# Mutations in a minibinder against ParE

The target is the plasmid stabilization system protein ParE from Bacteroidota.

Target sequence: MAREIVWTKRASNSFRRITNYLEYEFGEKTTRNFILRTFNVIDLLKANPEMGTIESFELGIFGFLITKHNRLFYRFSQLELILLNFFDTRSQRPKF

Starting binder sequence: LRFRVEDPSDAFFLLFILYYIKKLSGGDEDEEVEVIDENGVVYTKSSLKKLSPKEKKLFKKNFKSFYNFIL

A model of the two together, with the target as the first chain:
Amino acid sequence: MAREIVWTKRASNSFRRITNYLEYEFGEKTTRNFILRTFNVIDLLKANPEMGTIESFELGIFGFLITKHNRLFYRFSQLELILLNFFDTRSQRPKF
Amino acid sequence: LRFRVEDPSDAFFLLFILYYIKKLSGGDEDEEVEVIDENGVVYTKSSLKKLSPKEKKLFKKNFKSFYNFIL
Repeated sequence: MAREIVWTKRASNSFRRITNYLEYEFGEKTTRNFILRTFNVIDLLKANPEMGTIESFELGIFGFLITKHNRLFYRFSQLELILLNFFDTRSQRPKF
Repeated sequence: LRFRVEDPSDAFFLLFILYYIKKLSGGDEDEEVEVIDENGVVYTKSSLKKLSPKEKKLFKKNFKSFYNFIL
């Protein structure tokens, strides 16, 4: 059974911001590789969301490193994988 | 393949991303890509054809690298 993937407003906005930054700073190839890696990670988490790390036990928030500099924060249930935020460790504070 | 978004303005961004990935993977499977917003509105490839000139301009500004690749 596959979970439905839900993009929160913050997750969509942060992902767009990161892809724009990468394309401006490092070009199309780097940006493409990041997008592919991100969606491979999402696919893995859809099937096995417990493979991430617990970031907040109280809020049920998990994390998974997409790259050295970018971490995905998410929640999940049996029915949904909810993407909360994409965080760049160099430039952003995590917001859930 | 189906994704939900909270903000309708992000639906087309995600739709473009999904088609971009599909092109890169060489995947031309028959699986349709759908994005659904919080109001239950469904976005597909045909929805891209219905963008107003204002929406196309805003989309182009926000999605430069993906806009040219897809369109």

All structures and binding effects described here are computed predictions, not laboratory measurements.

## The first strand and its surroundings

Each variant is compared with the parent, the best binder so far. Binder V5, in the first strand, only grazes target W7. Is predicted binding increased, decreased or unchanged by V5P?

Result: Greatly decreased, with no reliable bound structure. Proline lacks a backbone NH and probably distorts the stretch that pairs with the target's strand.

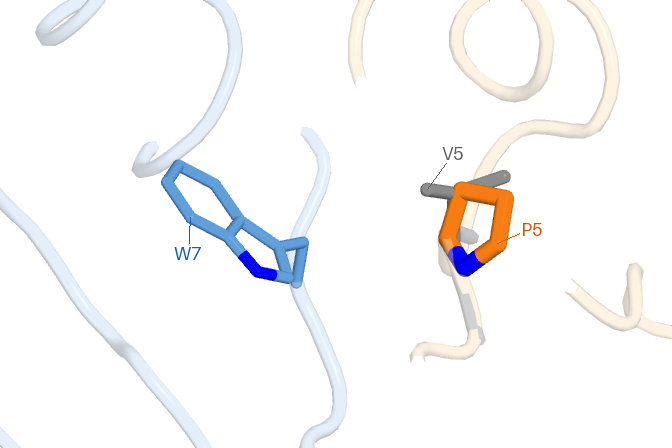
V5P near target W7, with the old side chain in gray, the new one in orange and target residues in blue. Here and below, any dashes link polar atoms that lie close in one sampled model; only those that persist from model to model count as bonds in the text.

Binder R2, in the same strand, brushes target E4, while Y20, in the first helix, rests against target R32 and I35. Is R2W/Y20T expected to increase affinity?

Result: No; a large decrease is expected, and the binder cannot be placed with confidence. Losing the tyrosine's broad surface could be responsible, as could replacing the arginine.

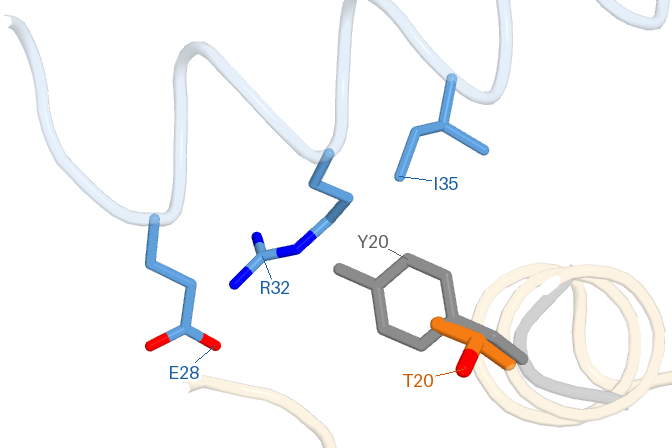
Y20T with target E28, R32 and I35.

Binder loop residue E6 hydrogen-bonds to the backbone of target W7 and K9 and touches T8. Does E6S make the modelled binder less sticky?

Result: No, about equally sticky. S6 touches only target K9, and binder F3 loses contacts. Binder D10 gains a salt bridge to K9, which may compensate.

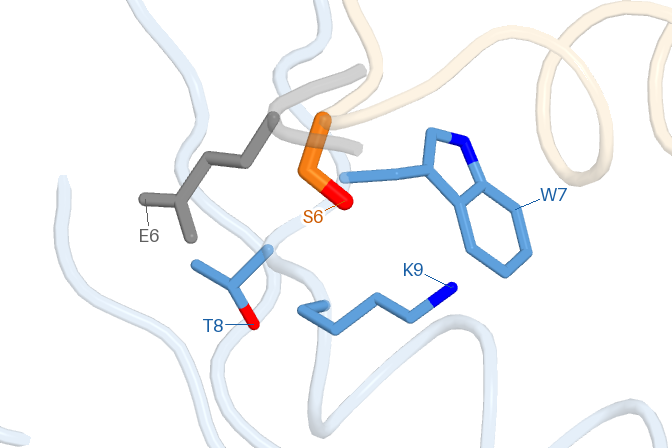
E6S with target W7, T8 and K9.

Binder E6 lies along target W7, T8 and K9, and F13, in the first helix, presses on target F15 and R16. Is predicted binding diminished in E6D/F13I?

Result: Yes, greatly, and no dependable complex emerges. Since position 6 accepts serine, the lost ring is a plausible cause, though aspartate could bring its own problems.

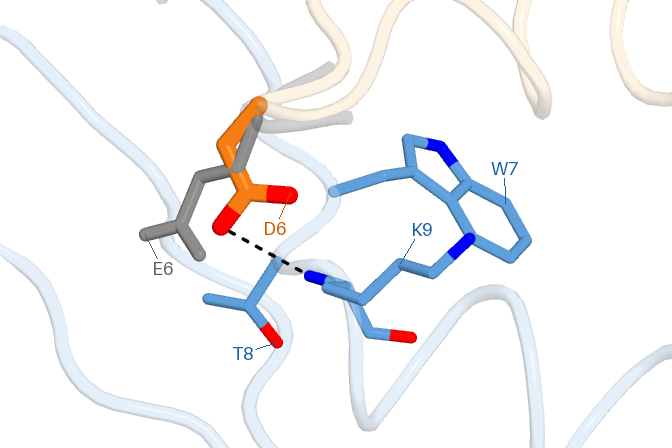
E6D with target W7, T8 and K9.

Binder strand residue F3 contacts target I5, W7 and F39, and loop residue D7 forms a salt bridge with target K9. How would you classify the predicted effect of F3L/D7E on binding?

Result: Essentially unchanged. L3 retains only target W7, and E7 touches K9 without the salt bridge. Neither the ring nor that charge pair seems essential.

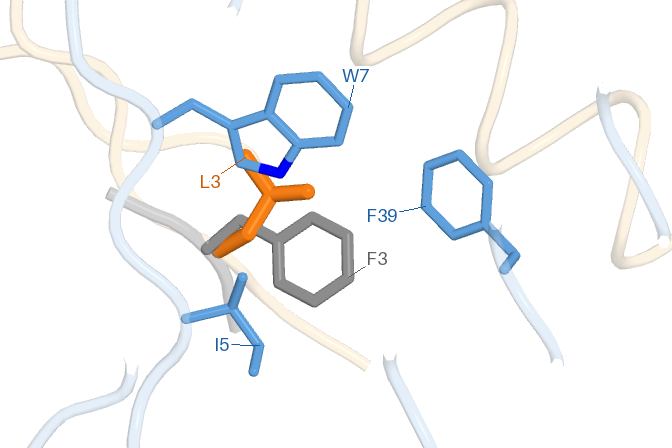
F3L with target I5, W7 and F39.

## The helices and adjoining residues

Binder I17, in the first helix, sits against target F15, I35 and F39, and F66, in the fourth, also meets I35. Should I17S/F66H raise predicted affinity?

Result: No; little change is expected. S17 keeps only target I35, H66 shifts to T31, and contacts around the binder's first loop rearrange. These changes do not explain why losing so much hydrophobic surface is tolerated.

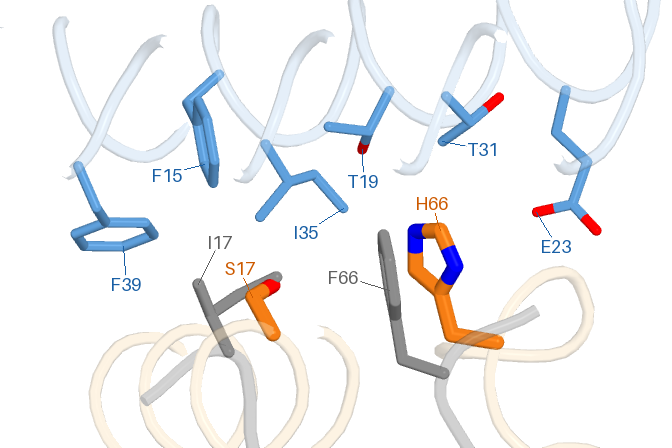
I17S/F66H with target F15, T19, E23, T31, I35 and F39.

Binder N62, in the third helix, and S65, in the fourth, lightly touch target N20 and E23, respectively. With N62R/S65K, is the binder predicted to become less sticky?

Result: No, about as sticky as the parent. K65 lies against the acidic target E28, but R62 approaches the like-charged target R16, so the effects may cancel.

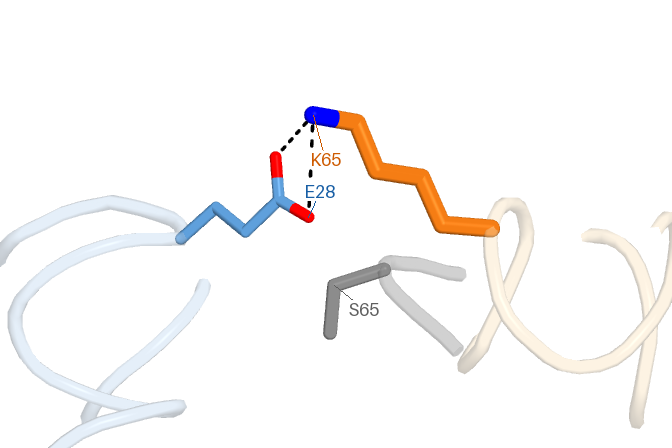
S65K with target E28, the old binder overlaid on the new pose.

Binder R4 pairs its backbone with target I5 and W7, touches V6 and forms a salt bridge with E4. Binder L14, in the first helix, leans on target W7. Does R4A/L14I diminish modelled binding?

Result: No, it is practically undiminished. A4 loses the salt bridge but keeps the other contacts, and I14 still meets target W7. Backbone pairing appears to matter more than charge at position 4.

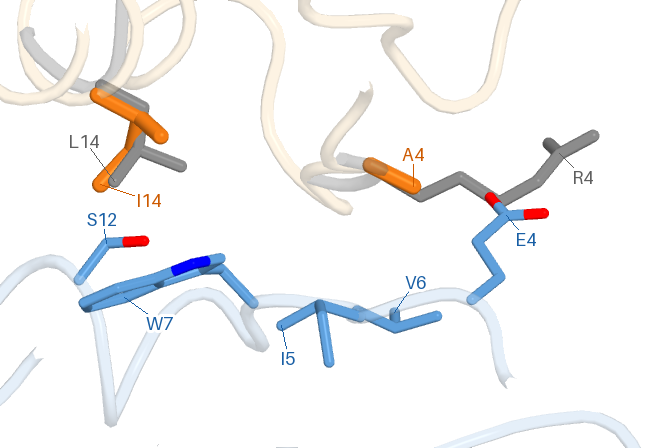
R4A/L14I with target E4, I5, V6, W7 and S12.

Binder V5 skims target W7, and binder F66 rests on target I35. Classify the predicted effect of V5Y/F66M on binding.

Result: Sharply decreased, without a trustworthy bound structure. Position 66 has already accepted histidine, so suspicion falls on tyrosine crowding the strand junction, though the mutations are not separated.

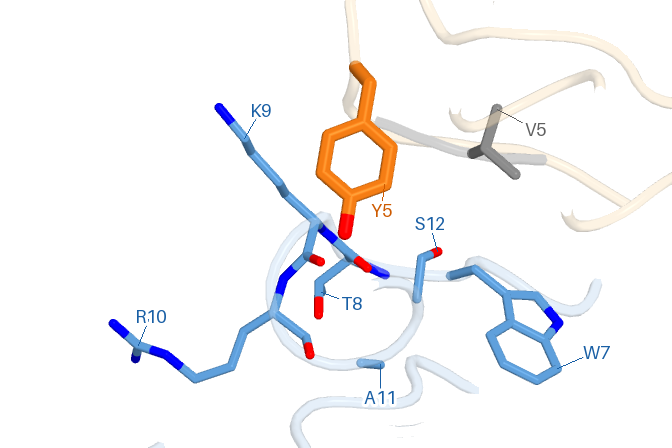
V5Y overlaid on the earlier design's pose, with target W7, T8, K9, R10, A11 and S12.

Binder E6 bonds to the target backbone at W7 and K9, and binder F13 covers target F15 and R16. Is E6D/F13L expected to increase affinity?

Result: No; a decrease is expected, milder than with E6D/F13I, and the placement is again uncertain. Leucine may replace the ring better than isoleucine does, but the shared E6D could be harming both variants.

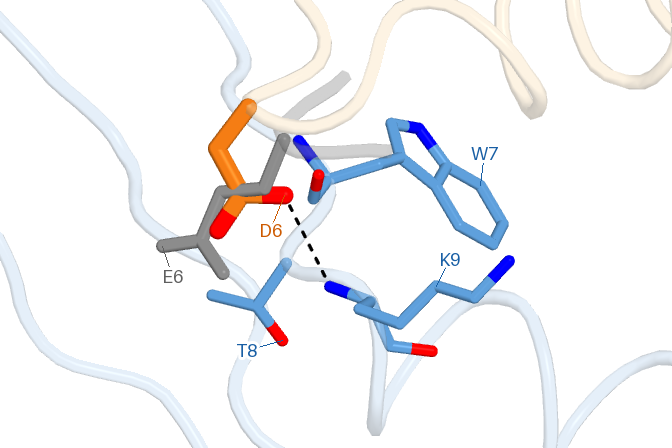
E6D beside target W7, T8 and K9.

Binder F63, in the loop before the fourth helix, lies against target R16. Does F63L make the modelled binder less sticky?

Result: No, about equally sticky. L63 only brushes target T19, N20 and E23, but binder N62 gains a hydrogen bond to N20 and binder F66 reaches target R32, perhaps offsetting the loss.

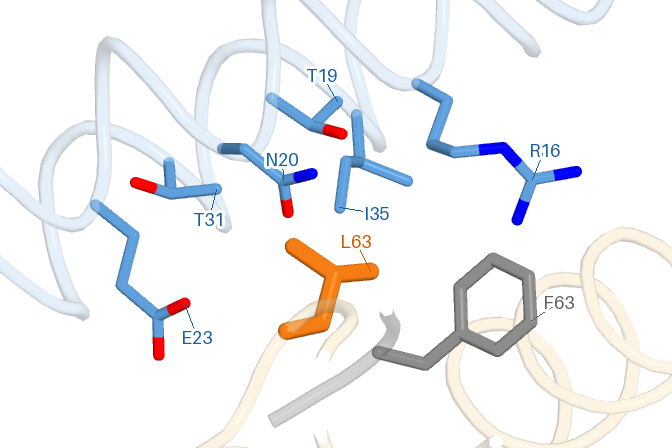
F63L with target R16, T19, N20, E23, T31 and I35.

## The first helix and neighbouring segments

Binder Y19, in the first helix, has no consistent contact with the target. Is predicted binding diminished in Y19V?

Result: No; it is enhanced, and this variant becomes the parent. V19 also stays clear of the target, so contacts do not explain the gain. An effect on the binder's own packing is possible.

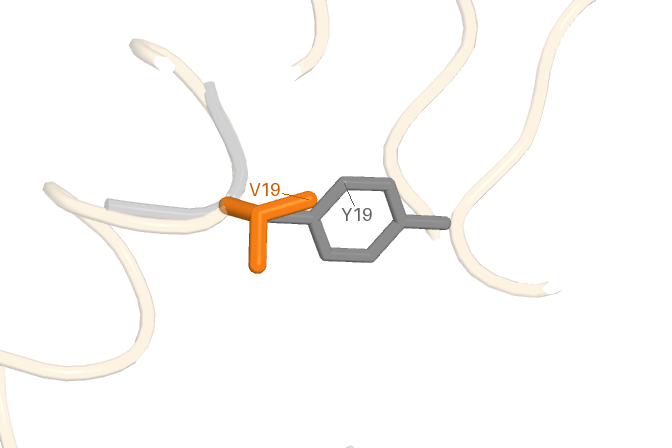
Y19V, with no target residue near enough to show.

Binder F3 contacts target I5, W7 and F39. Binder D10, in the first helix, touches target S12 and forms a salt bridge with R16. Is predicted binding increased, decreased or unchanged by F3I/D10N?

Result: Increased, and both mutations are carried forward. I3 keeps target I5 and W7, while N10 hydrogen-bonds to target S12, N13 and R16. Binder S9 gains a backbone hydrogen bond to R16, and D7 loses its salt bridge. An amide both donates and accepts hydrogen bonds, which may suit this polar patch, although I3 could share the credit.

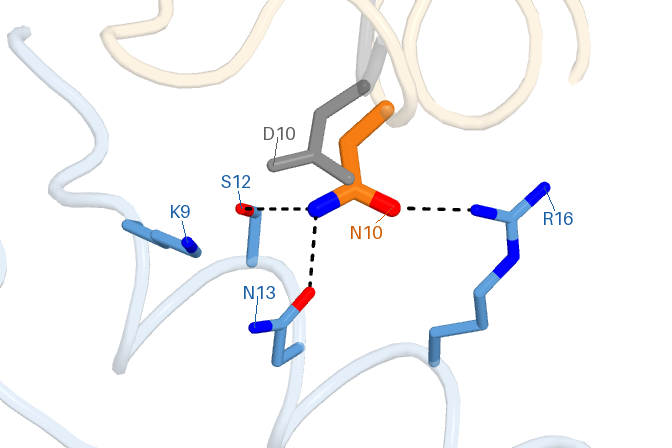
D10N with target K9, S12, N13 and R16.

Binder L58, in the third helix, grazes target R16, and binder F66 now contacts target T31 and I35. Is L58Y/F66I expected to increase affinity?

Result: Yes, an increase is expected, giving a new parent. Y58 lies against target R16 and hydrogen-bonds to it, while I66 only brushes T19 and I35. Binder F13, Y20 and N62 gain contacts with target T19, I35 and N20, respectively. Tyrosine's ring and hydroxyl suit an arginine, but the smaller I66 may also let the helices settle closer.

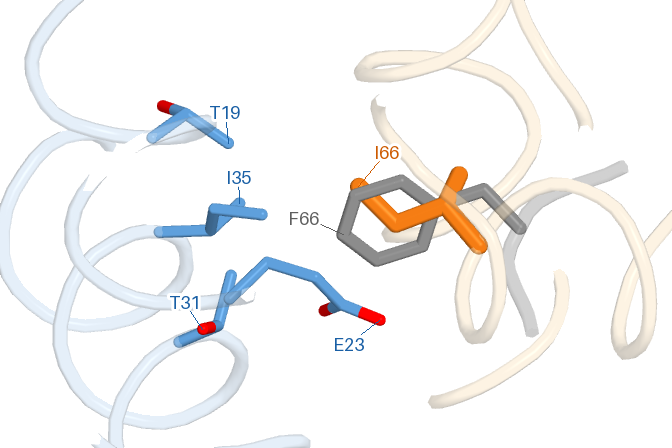
F66I with target T19, E23, T31 and I35.

In this parent, binder R4 pairs with the backbone of target I5 and W7 and touches V6, while binder L14 meets target W7. With R4W/L14M, is the binder predicted to become less sticky?

Result: No, it becomes stickier, and both mutations stay. W4 preserves those contacts and adds packing and a hydrogen bond with target E4, while M14 still meets W7. The indole may cover the target strand better, though methionine's contribution is not isolated.

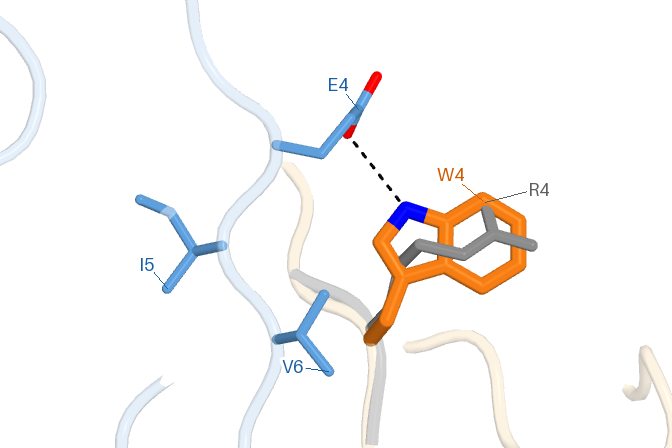
R4W with target E4, I5 and V6.

## The interface rim

Binder S47, in the second helix, makes no lasting target contact, and K64, in the fourth, just reaches target E23. Does S47D/K64P diminish modelled binding?

Result: No, it stays about level, and the parent is retained. D47 remains off the interface, P64 rests on target E23, and binder I66 gains a backbone hydrogen bond to E23, all with no evident benefit.

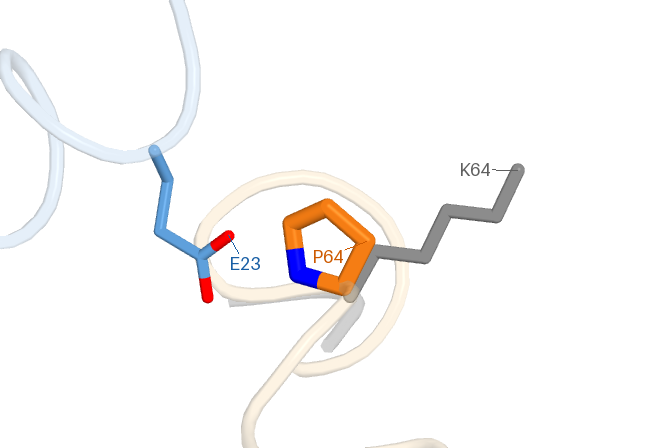
K64P with target E23.

Binder K64 still only brushes target E23. Classify the predicted effect of K64P alone on binding.

Result: Essentially unchanged, so the parent stays. P64 again sits against target E23. Proline is probably tolerated because it falls at the start of a helix, and S47D appears neutral too.

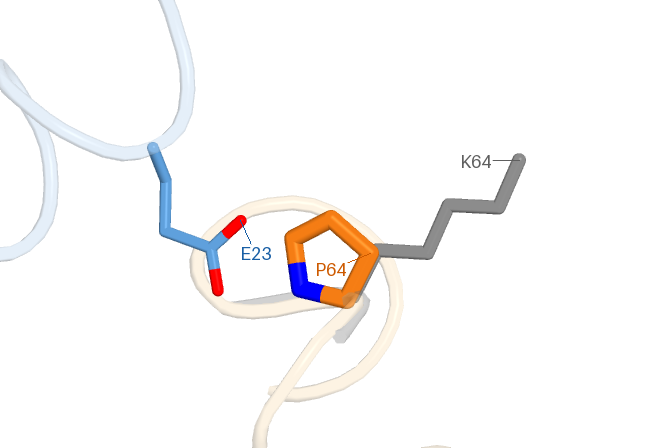
K64P beside target E23.

Binder R2 now forms a salt bridge with target E4, and binder Y20 lies against target R32 and I35. Is R2M/Y20R expected to increase affinity?

Result: No; a large decrease is expected. M2 hardly reaches target E4, R20 finds no stable partner, and binder I17 loses target I35. The broken salt bridge may contribute, as may repulsion between R20 and target R32.

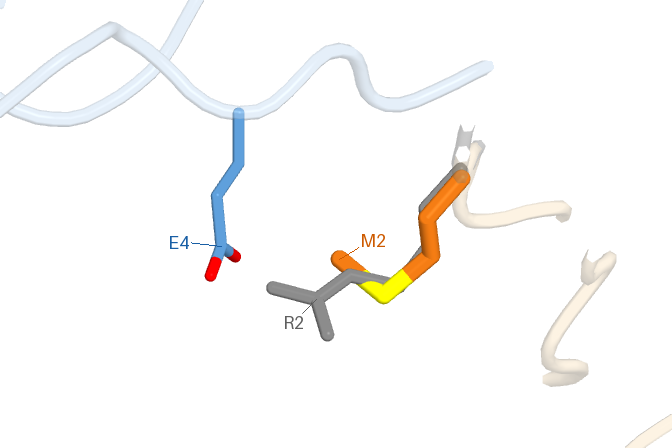
R2M with target E4.

Binder R2 pairs its charge with target E4, and binder F63 now spans target R16, T19 and N20. Does R2S/F63P make the modelled binder less sticky?

Result: Yes, much less sticky. Neither new residue holds a target contact, and binder F13, N62 and S65 each lose one. Position 63 accepted leucine earlier, so proline may bend the loop unfavourably, but losing R2 could also be responsible.

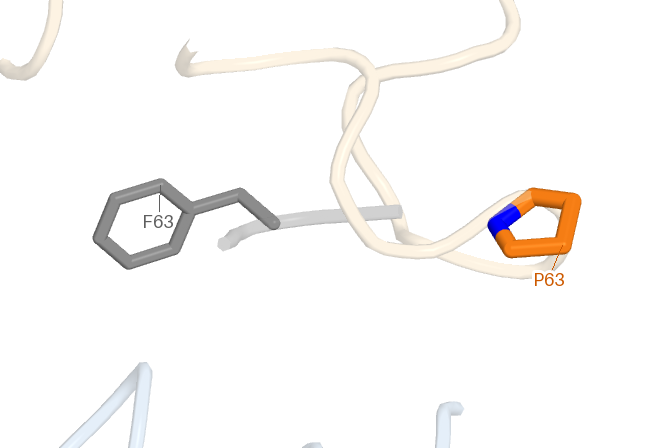
F63P, with the old binder overlaid on the new pose and no target residue near enough to show.

## What the predictions favor

The best design carries F3I/R4W/D10N/L14M/Y19V/L58Y/F66I. Its interface is modelled with confidence, and its predicted binding is far better than that of the starting binder.

Final binder sequence: LRIWVEDPSNAFFMLFILVYIKKLSGGDEDEEVEVIDENGVVYTKSSLKKLSPKEKKYFKKNFKSIYNFIL

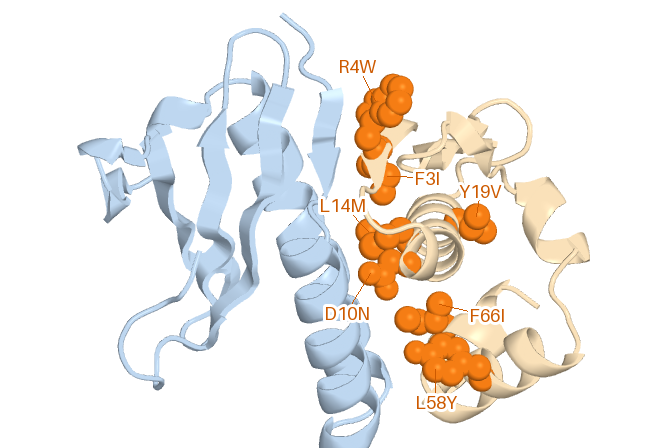
The final complex, with the target in pale blue, the binder in pale orange and side chains that differ from the start as orange spheres.

Along the target's strand, the predictions favor backbone pairing through binder positions 4 and 6, with tryptophan at 4 and arginine at 2 beside target E4. Valine is the safe choice at binder position 5, where variants with proline or tyrosine fare badly.

The target's hydrophobic face, including W7, F15, I35, L36 and F39, is covered by nonpolar side chains at binder positions 3, 14, 17, 18, 21 and 24, though position 17 tolerates serine in one variant. Aromatic rings are favored at binder positions 13 and 20. Every variant replacing R2, F13 or Y20 loses predicted affinity, but each carries a second mutation.

Around target S12, N13, R16 and N20, the favored binder residues are neutral hydrogen-bonders: N10, N62 and Y58, although Y58's contact with R16 does not persist in the final model. Binder F63 covers this region, and S65 bonds to target E23. The predictions suggest avoiding proline at binder positions 5 and 63, aspartate at 6, and positive charge facing target R32.